# Nanobody design against a DUF167 domain

The target is a DUF167 domain-containing protein from Thermoflavifilum.

Target sequence: MQTTLTIHVHAPARQARYRWLDTSTLKMHVCAPREKGKANEQLIADLASHLHLNKQDIQMVSGHTSTLKRVILPLSLEEIHQRMP

Starting nanobody, numbered sequentially along the chain: QVQLQESGGGLVQAGGSLRLSCAASERLSSFSLVGWFRQGPGKEREFAAAIEWSSGSTYYADSVKGRFTISRDNDKNTVYLQMNSLKPDDTAVYYCAAVIGFDEEWLADDDDYDYWGQGTQVTVSS

Folding the sequences together gives this model.
């Protein structure tokens, strides 16, 4: 089962956190700077940690240079919300 | 890239009034919340006021309640901060800021705001 999420990324942030904007859209604060892909790497790490996934399981499919990103996760939307309420 | 620009700052006598404006390079209606922060000399930046764009709901810090009024004008793509009964303690740089994905719990945390203006100086003399 795969789910595509839309993620608005705020970086750099003083503290890591997230909230849902709708059922398939997250806002995520990452503590890494935007430069040289560091925020993208931290976003993937934070998602992997929350969802108990390997970083390799998370595929960023768009938004590599944008604050608006889309990622594919090998989980149902229900499973994602259970792990990230 | 979103750009916010404040205007209307200046020097005013205690008890006076000023109106600040915040304009944007993109539609302000694309944000869930637009607000004002201020930073006085030697102080941390603090929340002053915000308005939720869709509902028109307003929020104020206790220190400005009853003296400041935030409003919006969609046609002019502008947010205003009317500041009345100004005190020397209101002396600060005032920043306009905007949020994607507003949450009332975080409205006073400047770390939640995604876009910022460069600020406009307000000086209240005694």
């Amino acid at each position: 089962m795969q789910t595509t999420l839309t993620i608005h990324v705020h970086a750099p942030a003083r503290q890591a956190r997230y909230r849902w904007l709708d059922t398939s859209t997250l806002k995520m604060h990452v503590c890494a700077p935007r430069e040289k892909g560091k925020a993208n790497e931290q976003l993937i790490a934070d998602l992997a940690s929350h969802l108990h996934l390997n970083k390799q399981d998370i595929q960023m499919v768009s938004g590599h240079t944008s604050t608006l990103k889309r990622v594919i996760l090998p989980l149902s939307l229900e499973e994602i919300h259970q792990r990230m309420p | 890239q979103v750009q916010l620009q404040e205007s209307g700052g200046g020097l005013v006598q205690a008890g006076g009034s000023l109106r600040l404006s915040c304009a944007a390079s993109e539609r302000l209606s694309s944000f869930s919340l637009v607000g004002w922060f201020r930073q006085g000399p030697g102080k941390e930046r603090e929340f002053a006021a915000a308005i939720e764009w869709s509902s028109g709901s307003t929020y104020y810090a206790d220190s400005v309640k009853g003296r400041f009024t935030i409003s919006r004008d969609n046609d002019k793509n502008t947010v205003y901060l009317q500041m009345n009964s100004l005190k020397p303690d209101d002396t600060a740089v005032y920043y306009c800021a905007a949020v994607i994905g507003f949450d009332e719990e975080w409205l006073a945390d400047d770390d939640d705001y995604d876009y910022w203006g460069q600020g406009t100086q307000v000086t209240v003399s005694s």

All structures here, and all verdicts on whether a mutation strengthens, weakens or preserves binding, come from computation rather than measurement.

## Trial 1: D112→W

D112→W, in the binder's CDR3, is predicted to be advantageous. The aspartate forms salt bridges with target R17 and R19 and a hydrogen bond with H29. Tryptophan gives these up and lies against R19 and K27, keeping the backbone hydrogen bond to K27.

Binder D103 and E105 gain salt bridges to target R19, and W106 also settles against it. Meanwhile, binder I100 and G101 lose backbone hydrogen bonds and D111 loses contact with target A13. The broad indole probably suits the long aliphatic stems of arginine and lysine, while other acids take over the charge pairing. This design becomes the template, the best so far, on which further mutations are made.

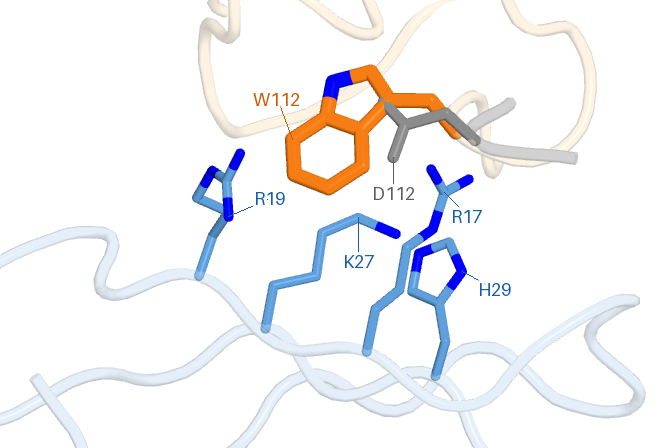
D112→W with target R17, R19, K27 and H29, showing the old side chain in gray, the new one in orange and target residues in blue. Here and below, any dashes link polar atoms that lie close in one sampled model; the text goes by what most predictions agree on, which may be fewer bonds.

## Trial 2: D111→F

With D111→F, the modelled interaction gets much weaker, and the binder can no longer be placed reliably. In the template, this CDR3 aspartate hydrogen-bonds to target H10 and the backbone of R14, rests against R14 and forms a salt bridge with R17. Phenylalanine has neither charge nor side-chain hydrogen-bonding groups, so it likely removes a polar anchor.

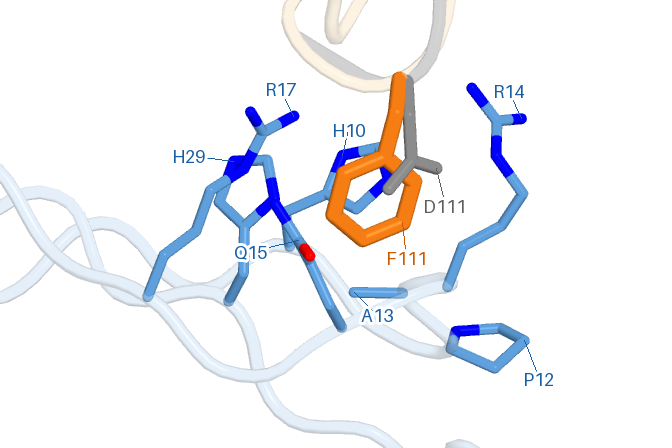
D111→F laid onto the template's pose, with target residues including H10, R14 and R17.

## Trial 3: V99→F / D114→Y

The CDR3 pair V99→F / D114→Y is predicted to be severely damaging and leaves the binding mode uncertain. Binder V99 only grazes target K27, whereas D114 forms a salt bridge with K27 and a hydrogen bond with H10. Losing that charge pair is a plausible cause, as is crowding by two new rings.

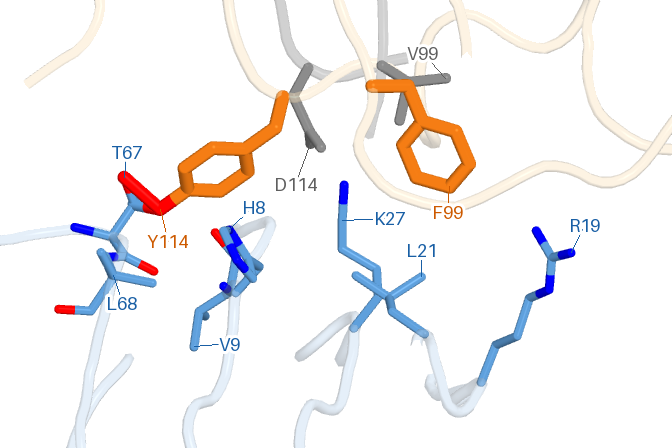
V99→F / D114→Y, with target residues including H8, R19, L21 and K27.

## Trial 4: S32→D / W112→Y

The modelled interaction weakens sharply under S32→D / W112→Y, with no dependable placement of the binder. S32, in CDR1, has no persistent contact with the target, while W112 covers target R19 and K27. The smaller tyrosine may cover them less well, but the added CDR1 charge could also contribute.

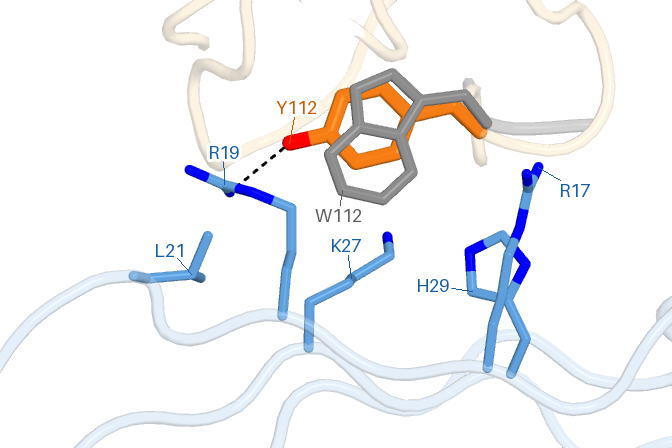
W112→Y with target R17, R19, L21, K27 and H29.

## Trial 5: I100→T / D103→I

I100→T / D103→I is predicted to be highly damaging, and no trustworthy complex emerges. In the template's CDR3, I100 brushes target H8, L21 and K27, and D103 both touches R19 and pairs with its charge. One mutation reduces nonpolar surface and the other replaces an acid with a branched hydrocarbon. This trial cannot separate their effects.

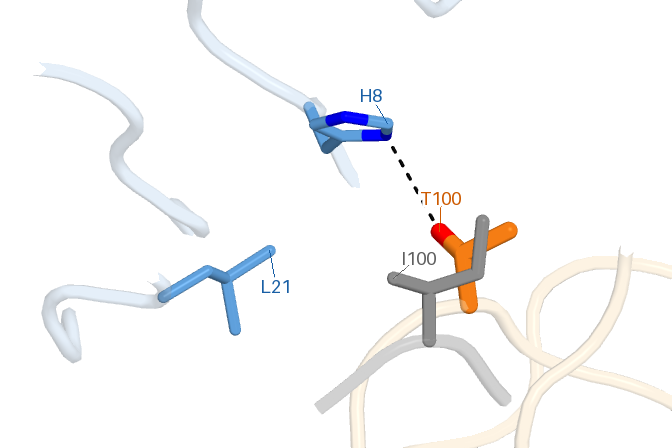
I100→T with target H8 and L21.

## Trial 6: G101→M

G101→M makes the modelled interaction weaker. The CDR3 glycine hardly reaches target L21, while methionine lies against both L21 and R19. Binder D111 and W112 also gain contact with target A13 and H29, respectively. However, binder D103 no longer rests against R19, and W112 loses its backbone hydrogen bond to K27. The added bulk may shift the loop at a cost that the new contacts do not repay.

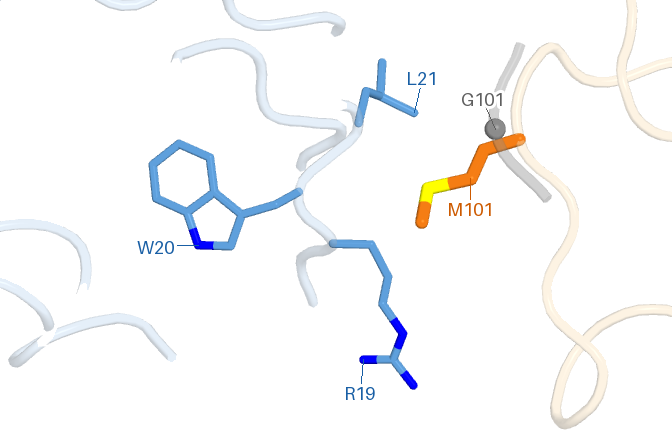
G101→M with target R19, W20 and L21.

## Trial 7: W106→Y / W112→F

For W106→Y / W112→F, the modelled interaction gets far weaker and the binder's position becomes unclear. The two CDR3 tryptophans flank target R19, with W106 also covering R17 and W112 covering K27. Both replacements are aromatic but smaller, which suggests that ring area matters at one or both positions.

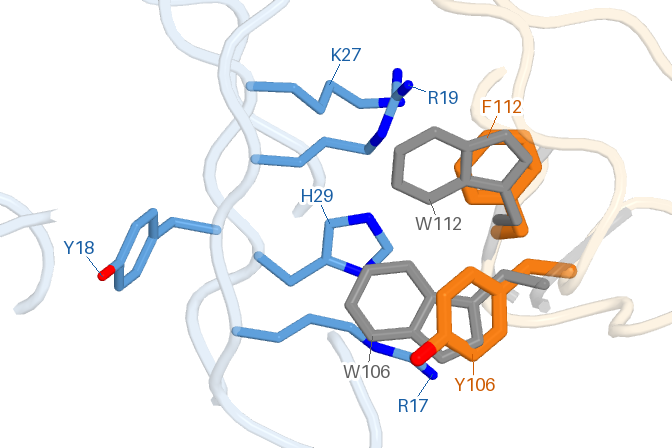
W106→Y / W112→F with target R17, Y18, R19, K27 and H29.

## Trial 8: Y113→L

Y113→L is predicted to be very damaging, although both residues make only glancing contact with target H10. Elsewhere in CDR3, W106 loses contact with target R17 and D111 loses a hydrogen bond to H10. In exchange, I100 regains its backbone hydrogen bond to K27, and W112 reaches R17 and H29. These shifts do not explain so large a penalty; the tyrosine may support the loop's shape.

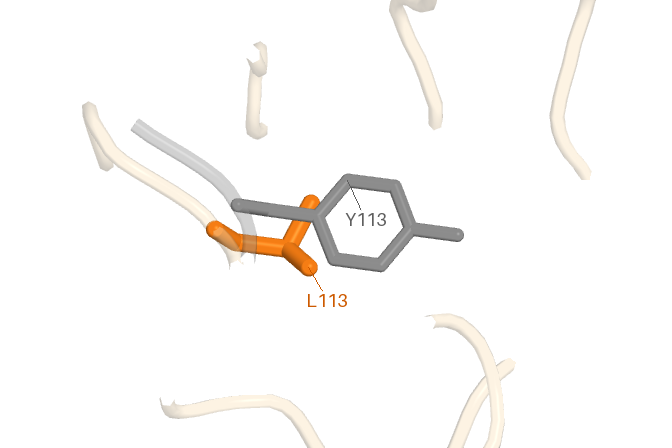
Y113→L, with no target residue close enough to be drawn.

## Trial 9: V99→P

The modelled interaction gets stronger with V99→P. Like valine, proline only skims target K27, and the contact changes lie further along CDR3. Binder I100 recovers its backbone hydrogen bond to K27, D111 meets A13 and W112 extends onto H29, though D111 loses one hydrogen bond to H10. Proline restricts the backbone and may hold the loop in a favorable shape. This design becomes the template.

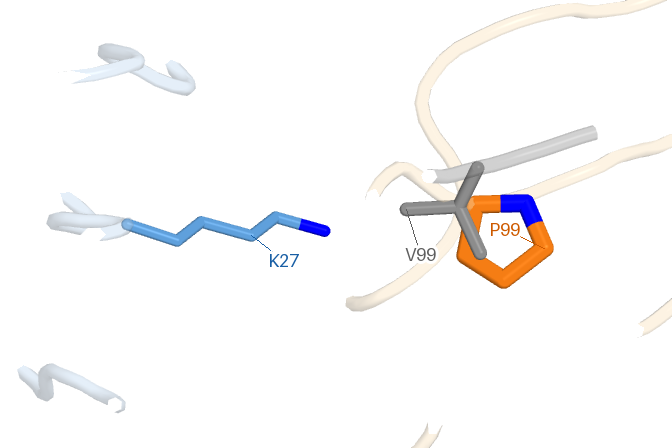
V99→P with target K27.

## Trial 10: S55→G / D103→A

S55→G / D103→A is predicted to be advantageous. Position 55, in CDR2, makes no lasting target contact as either residue. In CDR3, alanine gives up the salt bridge from D103 to target R19 and keeps only a slight touch. That bridge is evidently dispensable, perhaps because binder E105 also pairs with R19. The contacts do not explain the gain, and neither mutation can be credited alone. Both enter the template.

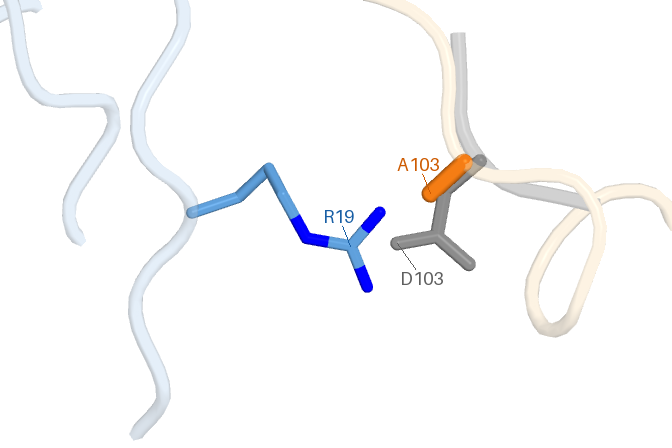
D103→A with target R19.

## Trial 11: D109→G / D110→L

D109→G / D110→L greatly weakens the modelled interaction, leaving no credible binding mode. Both CDR3 aspartates form salt bridges with target R14, and D109 also pairs with R17. Neither replacement is charged, so the likely problem is a poorer match to this basic patch.

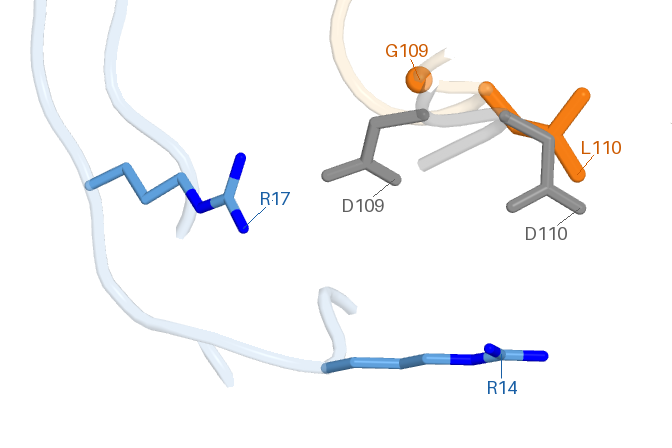
D109→G / D110→L with target R14 and R17.

## Trial 12: D110→G

On its own, D110→G is predicted to be strongly damaging. The salt bridge to target R14 disappears, and glycine makes no stable contact in its place. Binder D109 also loses its bridge to R14, and D111 comes away from A13. D110 therefore seems to help hold the whole acidic stretch against this target loop.

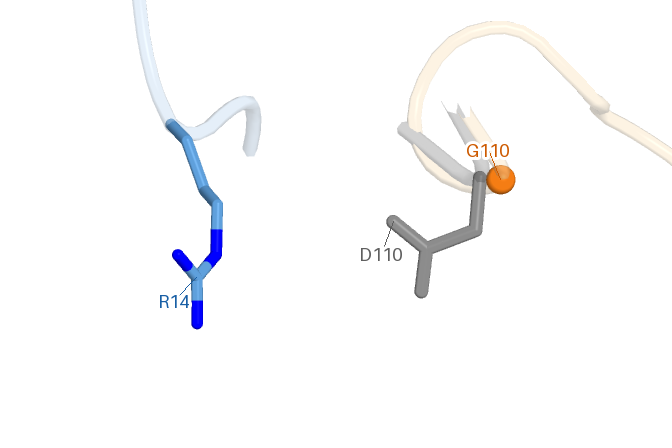
D110→G with target R14.

## Trial 13: A108→S / W112→Y

Under A108→S / W112→Y, the modelled interaction gets much weaker. CDR3 position 108 has no consistent target contact before or after. Tyrosine at 112 keeps the backbone hydrogen bond to target K27 but loses the tryptophan's close fit against R19, K27 and H29. Binder I100 also loses its packing with K27 and D111 its salt bridge to R17, while A103 gains contact with R19. The lost indole is the likelier cause, in line with trials 4 and 7, though each includes a second mutation.

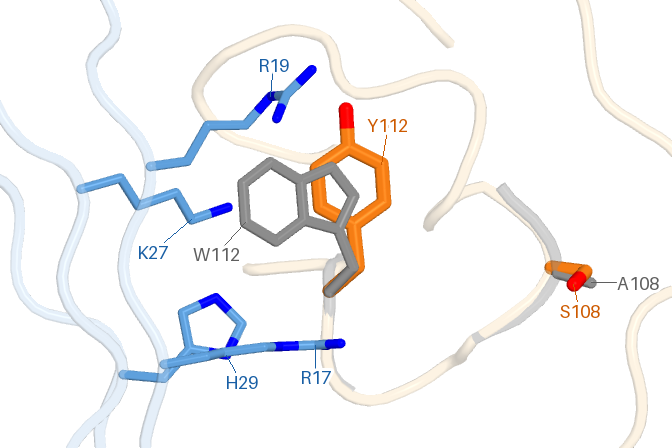
A108→S / W112→Y with target R17, R19, K27 and H29.

## Trial 14: P99→H / D114→S

A large loss in predicted binding follows P99→H / D114→S, and the complex cannot be modelled with confidence. Histidine removes the backbone constraint of a proline that lightly touches target K27. Serine cannot reproduce the salt bridge from D114 to K27 and may be too short to reach H10. As in trial 3, both positions change together, so either could be responsible.

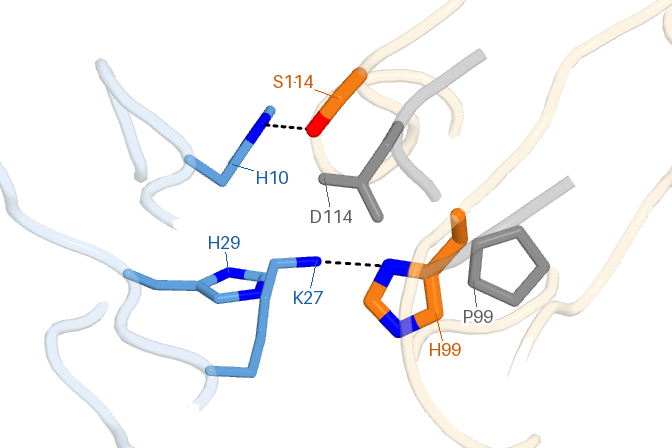
P99→H / D114→S with target H10, K27 and H29.

## Trial 15: I100→T

I100→T alone is predicted to be damaging. Threonine keeps the isoleucine's contacts, lying against target H8 and K27 and hydrogen-bonding to K27 through its backbone. The contact pattern thus offers no explanation, but a smaller, more polar side chain may fill the site less well.

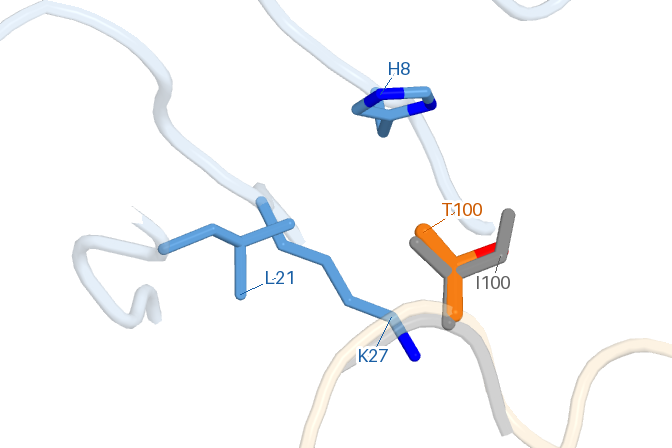
I100→T with target H8, L21 and K27.

## Trial 16: Y113→P

With Y113→P, the modelled interaction gets far weaker and the binder has no well-defined position. The tyrosine makes only marginal contact with target H10, but it sits between the binder's interface residues W112 and D114. Since leucine is also poorly accepted here, the ring may brace CDR3, and proline could additionally distort its backbone.

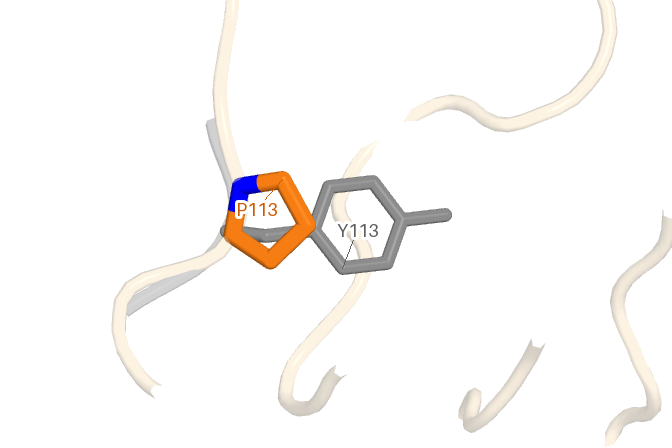
Y113→P laid onto the template's pose, with no target residue near enough to draw.

## Final design and what the target favors

The best design is the template from trial 10, carrying S55→G / V99→P / D103→A / D112→W. Its predicted binding is much stronger than that of the starting nanobody, and its interface is modelled with confidence.

Final sequence: QVQLQESGGGLVQAGGSLRLSCAASERLSSFSLVGWFRQGPGKEREFAAAIEWSGGSTYYADSVKGRFTISRDNDKNTVYLQMNSLKPDDTAVYYCAAPIGFAEEWLADDDWYDYWGQGTQVTVSS

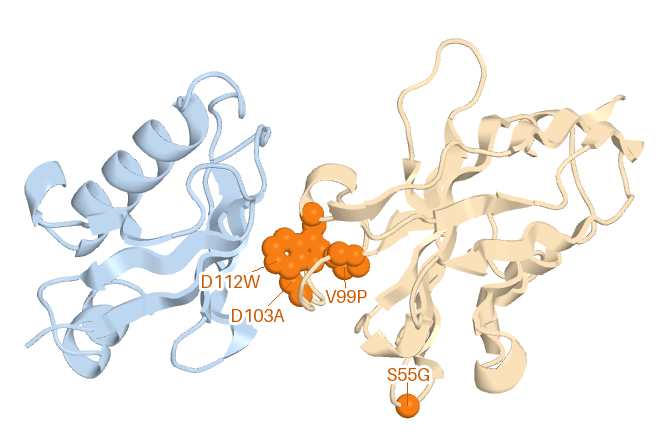
The final complex, with the target in pale blue, the binder in pale orange and side chains that differ from the start as orange spheres.

The predictions favor a CDR3 that meets this basic surface with both acids and large aromatic rings. Binder D109, D110 and D111 engage target R14 and R17, E105 pairs with R19, and D114 bridges K27 and H10. The evidence is clearest for D110 and D111, each tested alone, whereas the acid at 103 can be spared.

Tryptophan is favored at binder position 112, against target R19, K27 and H29, with W106 covering R17 and R19. Isoleucine is preferred to threonine at 100, beside target H8 and K27. Proline at 99, glycine at 101 and tyrosine at 113 are favored despite little direct contact, probably because they shape the loop.

The predictions argue against neutralizing the acidic stretch at 109–111, adding bulk at 101 or replacing Y113 with leucine or proline. On the evidence of paired mutations only, they also discourage shrinking the tryptophans or removing D114.